# Antibody Fv design against a fungal thioredoxin

The target was a thioredoxin from Eurotiomycetidae, a member of a family of small disulfide-reducing proteins.

Target sequence: MVVQEIKNRGDYDKALAGEKLVLIDCFATWCGPCKAIAPKVDEFSETFAAEVDVYKVDVDECSELAAELGVRAMPTFIFFKNGQKLESVAGASPEPILAAINKFK

Starting Fv: VH: QVQLVQSGAEVKKPGSSVKVSCKASGGTLSDYVVSWVRQAPGQGLEWMGGIFASSGTANYAQKFQGRVTITADESTSTAYMELSSLRSEDTAVYYCARDIYSSEQPQGFDVWGQGTMVTVSS VL: QSVLTQPPSVSGAPGQRVTISCTGGNSNIGNRGKVHWYQQLPGAAPKLLIYGNFILMSGVPDRFSGSQSGTSASLAITGLQADDEADYYCQSLDKSTNLVFFGGGTQLTVL

The site comprised target loop residues Trp30, Val59 to Glu61 and Val71 to Met74, with helical Ser63, Glu64 and Ala67. HC and LC mark the antibody's heavy and light chains, each numbered sequentially; unmarked residues belong to the target. All structures and binding outcomes were computed, not measured. Each mutant was compared with the parent sequence, the best design up to that point.

## Mutant 1

HC Ile100 to Tyr, LC Tyr51 to Met and LC Phe54 to Val were together strongly unfavorable for predicted binding. HC Ile100 had packed on Trp30, and LC Phe54 on Ala67. The framework residue LC Tyr51 had touched Trp30 and Asp60 and hydrogen-bonded to the latter, a bond methionine cannot reproduce. No reliable pose emerged.

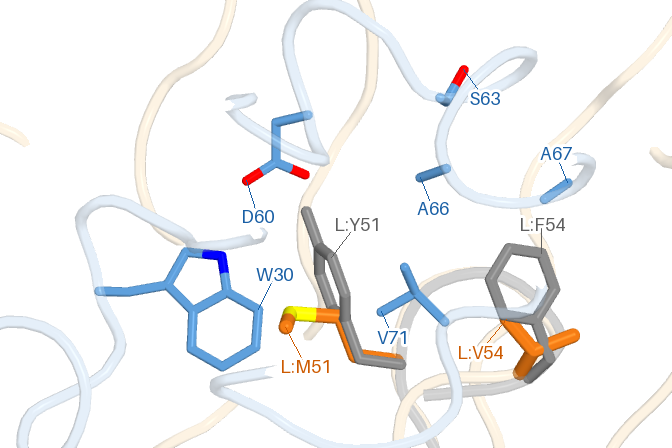
LC Tyr51 to Met and LC Phe54 to Val on the parent pose near Trp30, Asp60 and Ala67, with old side chains gray, new ones orange and target residues blue. In every panel, a dashed line is a polar contact in that particular model; a bond that most other predictions lack is treated as absent in the text.

## Mutant 2

LC Phe54 to Tyr with LC Ile55 to Tyr, both in CDR-L2, was a clear loser, with far weaker predicted binding. LC Ile55 had rested against the hydrophobic Val59 and Met74. A large phenolic ring may not have fitted there, although the complex was too uncertain to show a clash.

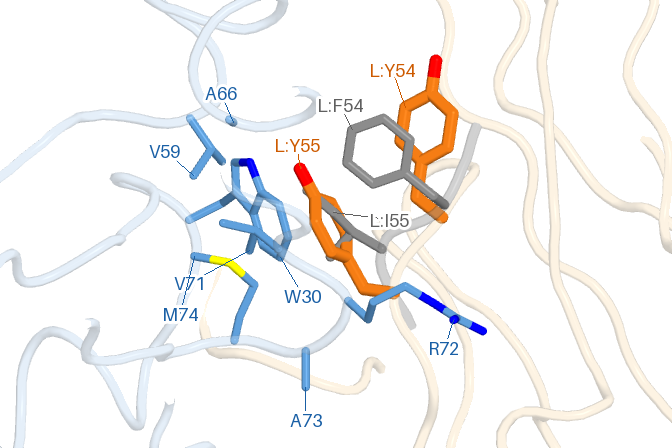
LC Phe54 to Tyr and LC Ile55 to Tyr near Val59, Ala66 and Met74.

## Mutant 3

LC Arg32 to Ser with LC Leu56 to Gln was judged about neutral for predicted binding. In CDR-L1, a hydrogen bond from serine to Glu64 replaced the arginine's packing and salt bridge. LC Gln56 kept the backbone-to-backbone hydrogen bond with Arg72, which needs no particular side chain. Retaining both links probably explained the tolerance. The parent sequence was kept.

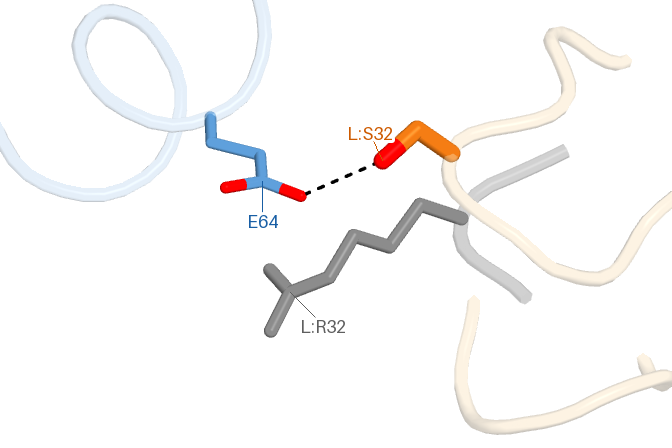
LC Arg32 to Ser beside Glu64.

## Mutant 4

LC Arg32 to Leu with LC Met57 to Phe was a large loss for predicted binding, and the placement became unreliable. Unlike arginine or serine, leucine offers Glu64 no polar partner. Phenylalanine also put a rigid ring where the flexible LC Met57 had lain against Trp30. Either replacement could have been responsible.

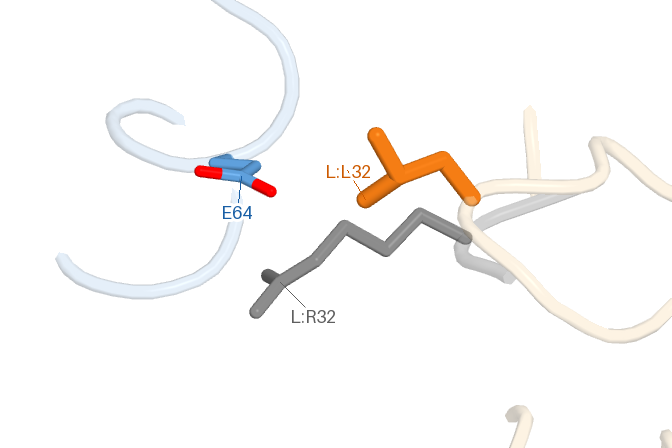
LC Arg32 to Leu on the parent pose, beside Glu64.

## Mutant 5

With HC Tyr101 to Arg, HC Glu104 to Asp and HC Gln105 to Glu, all in CDR-H3, predicted affinity improved. The tyrosine had only packed on Asp60; arginine kept that contact and added salt bridges to Asp60 and Glu61. The other two positions made no lasting target contact before or after. Charge pairing was the likeliest explanation, though it was not isolated. This mutant became the parent sequence.

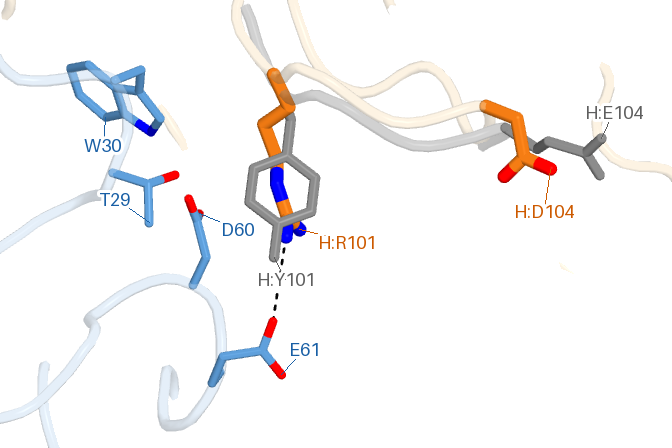
HC Tyr101 to Arg and HC Glu104 to Asp with Trp30, Asp60 and Glu61.

## Mutant 6

The verdict on LC Tyr51 to Arg with LC Leu56 to Tyr was sharply reduced predicted binding. No dependable pose was found. Arginine could in principle pair with Asp60, but it removed the ring that had packed on Trp30. The added bulk at LC position 56 might also have disturbed the backbone bond to Arg72.

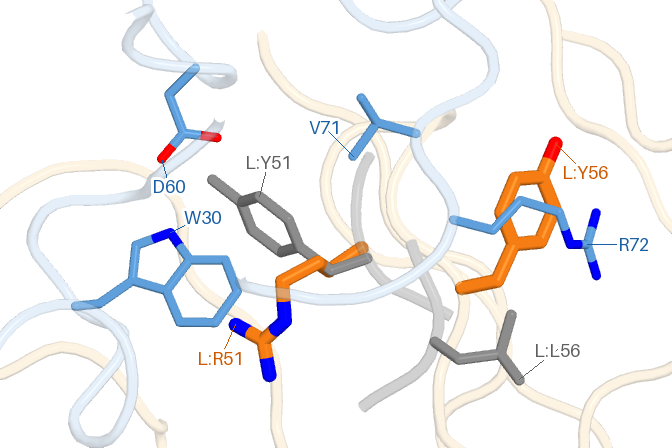
LC Tyr51 to Arg and LC Leu56 to Tyr near Trp30, Asp60 and Arg72.

## Mutant 7

HC Ile100 to Phe, LC Lys34 to Gly and LC Tyr51 to Ile had a very unfavorable effect on modelled binding. LC Lys34, in CDR-L1, had formed a salt bridge with Asp60 and a hydrogen bond to its backbone. The replacements removed two polar partners of Asp60 and reshaped the packing around Trp30, plausibly explaining why the Fv could not be placed with confidence.

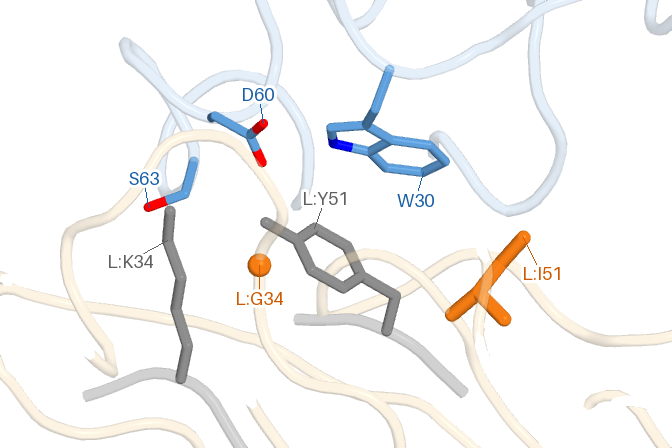
LC Lys34 to Gly and LC Tyr51 to Ile near Trp30, Asp60 and Ser63.

## Mutant 8

HC Ser102 to Gln, HC Ser103 to Thr and LC Leu93 to Val made a winner for predicted binding. None of these CDR-H3 and CDR-L3 positions touched the target consistently in either design, so contacts did not explain the gain. An indirect effect on loop shape was possible. All three were carried into the parent sequence.

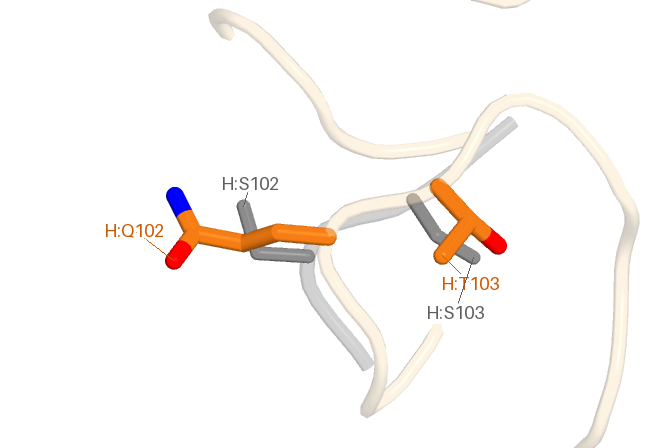
HC Ser102 to Gln and HC Ser103 to Thr, with no target residue close enough to draw.

## Mutant 9

LC Lys34 to Arg, LC Tyr51 to Arg and LC Leu56 to Trp were judged highly destabilizing for the predicted complex, whose pose became uncertain. LC position 34 stayed positive, but LC position 51 again lost its ring, and a bulky side chain entered the position bonded to Arg72. Extra charge near Asp60 apparently could not make up for the altered shape.

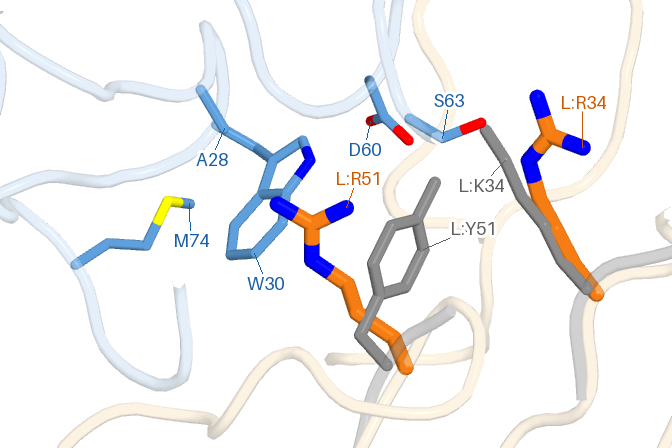
LC Lys34 to Arg and LC Tyr51 to Arg on the parent pose, near Trp30 and Asp60.

## Mutant 10

LC Lys34 to Tyr, LC Phe54 to Met and LC Ile55 to Asp amounted to a heavy loss in predicted binding. Tyrosine could not supply the salt bridge to Asp60, and methionine replaced a ring that had covered Ala66 and Ala67. Aspartate would be costly to bury against Val59 and Met74. With no trustworthy pose, these remained inferences.

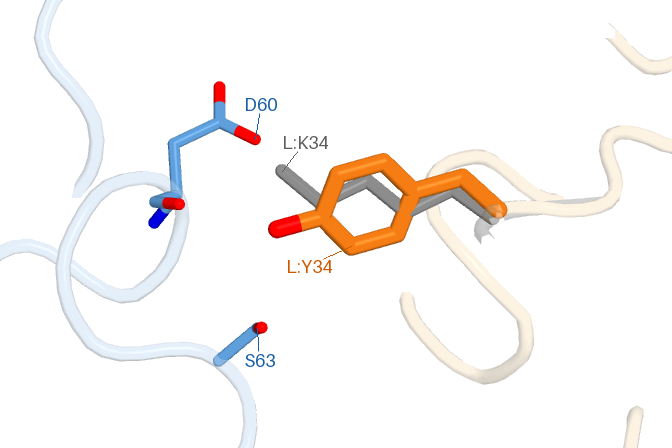
LC Lys34 to Tyr on the parent pose, near Asp60 and Ser63.

## Mutant 11

For LC Phe54 to Ala with LC Ile55 to Lys, predicted affinity declined steeply. Alanine left little to pack on the helix at Ala66 and Ala67, while lysine brought charge to the nonpolar patch at Val59 and Met74. Weaker hydrophobic packing may have been why no convincing complex formed.

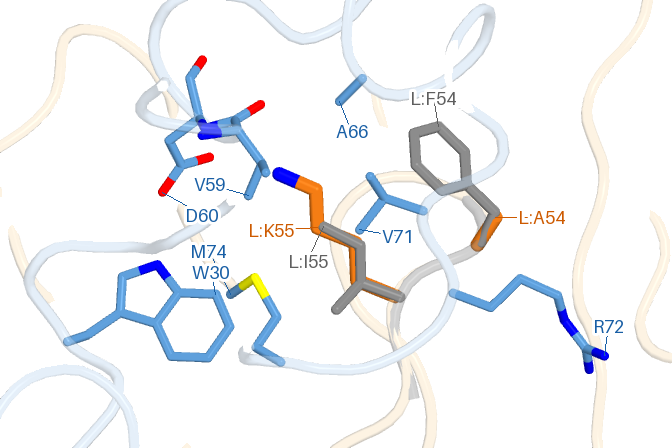
LC Phe54 to Ala and LC Ile55 to Lys on the parent pose, near Val59, Ala66 and Met74.

## Mutant 12

The verdict on HC Ile100 to Phe, HC Arg101 to Lys and LC Lys34 to Gln was much poorer predicted binding, without a settled pose. Lysine kept the charge facing Asp60 and Glu61 but lacked arginine's broad guanidinium group, and glutamine removed another charge beside Asp60. An aromatic HC residue 100 may also have fitted Trp30 less well than isoleucine.

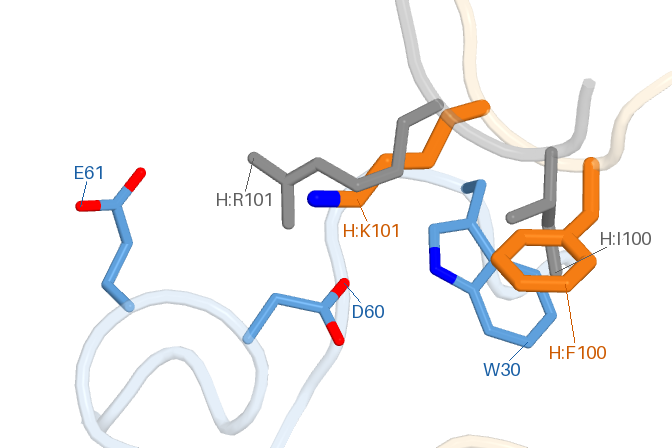
HC Ile100 to Phe and HC Arg101 to Lys near Trp30, Asp60 and Glu61.

## Mutant 13

LC Lys34 to His with LC Ile55 to Gln was markedly unfavorable for computed binding. Histidine, shorter and mostly uncharged, was an unlikely substitute in the Asp60 salt bridge. Glutamine set a polar amide where isoleucine had met Val59 and Met74. The pose was too doubtful to separate these effects.

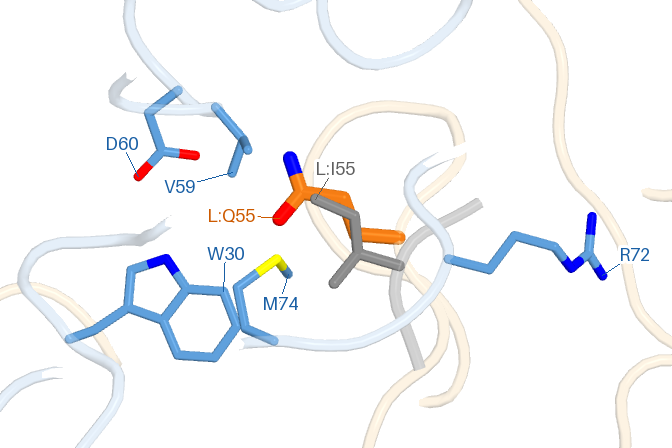
LC Ile55 to Gln near Val59 and Met74.

## Mutant 14

HC Arg101 to Tyr, LC Phe54 to Met and LC Leu56 to Met lost by a wide margin in predicted binding. Restoring tyrosine gave up the salt bridges to Asp60 and Glu61. The starting design had docked with that tyrosine, however, so the absence of a credible pose suggested that the CDR-L2 replacements, facing the helix and Arg72, also contributed.

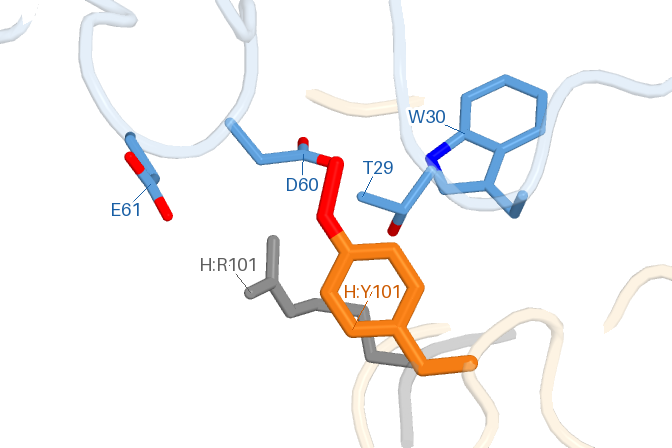
HC Arg101 to Tyr near Trp30, Asp60 and Glu61.

## Mutant 15

HC Gln107 to Ser with HC Gly108 to Ala was judged stabilizing for predicted binding. Neither CDR-H3 position held a steady target contact before or after. Elsewhere, LC Lys34 lost both bonds to Asp60, and LC Asp62 lost a backbone hydrogen bond to Arg72, so contacts did not account for the improvement. Alanine may have stiffened the loop. This mutant became the parent sequence.

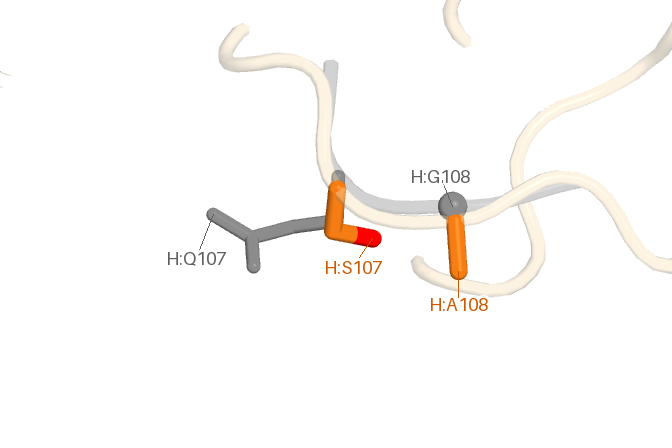
HC Gln107 to Ser and HC Gly108 to Ala, with no target residue within drawing range.

## Mutant 16

LC Tyr51 to Asp with LC Ile55 to Val was a major loss for predicted binding and gave no well-defined pose. Aspartate removed the ring against Trp30 and probably repelled Asp60. Valine shortened the side chain reaching Val59 and Met74, though this mild replacement was never tested alone.

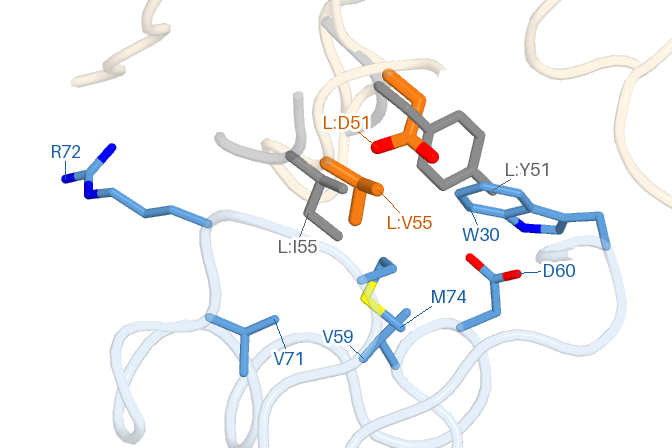
LC Tyr51 to Asp and LC Ile55 to Val on the parent pose, near Trp30, Val59, Asp60 and Met74.

## Final design and target preferences

Mutant 15, which included the replacements from mutants 5 and 8, was best overall. Its predicted binding was far better than the starting design's, and its interface was modelled with confidence.

Final Fv: VH: QVQLVQSGAEVKKPGSSVKVSCKASGGTLSDYVVSWVRQAPGQGLEWMGGIFASSGTANYAQKFQGRVTITADESTSTAYMELSSLRSEDTAVYYCARDIRQTDEPSAFDVWGQGTMVTVSS VL: QSVLTQPPSVSGAPGQRVTISCTGGNSNIGNRGKVHWYQQLPGAAPKLLIYGNFILMSGVPDRFSGSQSGTSASLAITGLQADDEADYYCQSVDKSTNLVFFGGGTQLTVL

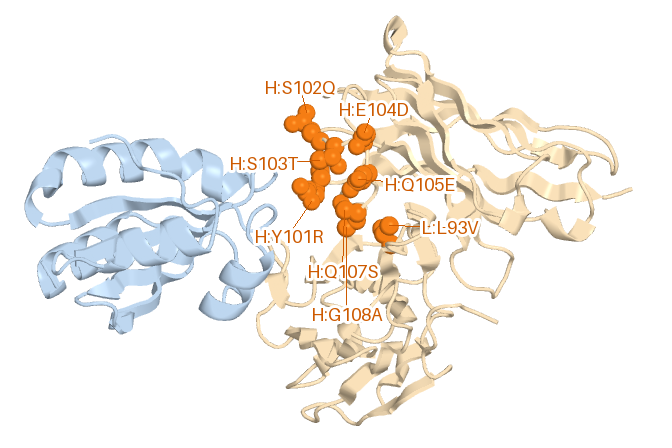
The final complex, with the target pale blue, the binder pale orange and side chains that differ from the start as orange spheres.

The predictions favored keeping a closely fitted hydrophobic core: HC Ile100, LC Tyr51 and LC Met57 on Trp30, LC Ile55 on Val59 and Met74, and LC Phe54 on Ala67. At the acidic residues, they favored HC Arg101 bridging Asp60 and Glu61, LC Tyr51 hydrogen-bonding to Asp60, and a polar partner for Glu64, such as arginine or serine at LC position 32. Arg72 was held through the backbone of LC residue 56, where leucine or glutamine served.

The predictions argued against resizing the core side chains or making them more polar, and against replacing LC Lys34, even though its contacts were absent from the final model. Every such mutant fared far worse, but each carried several replacements, so no single one could be blamed.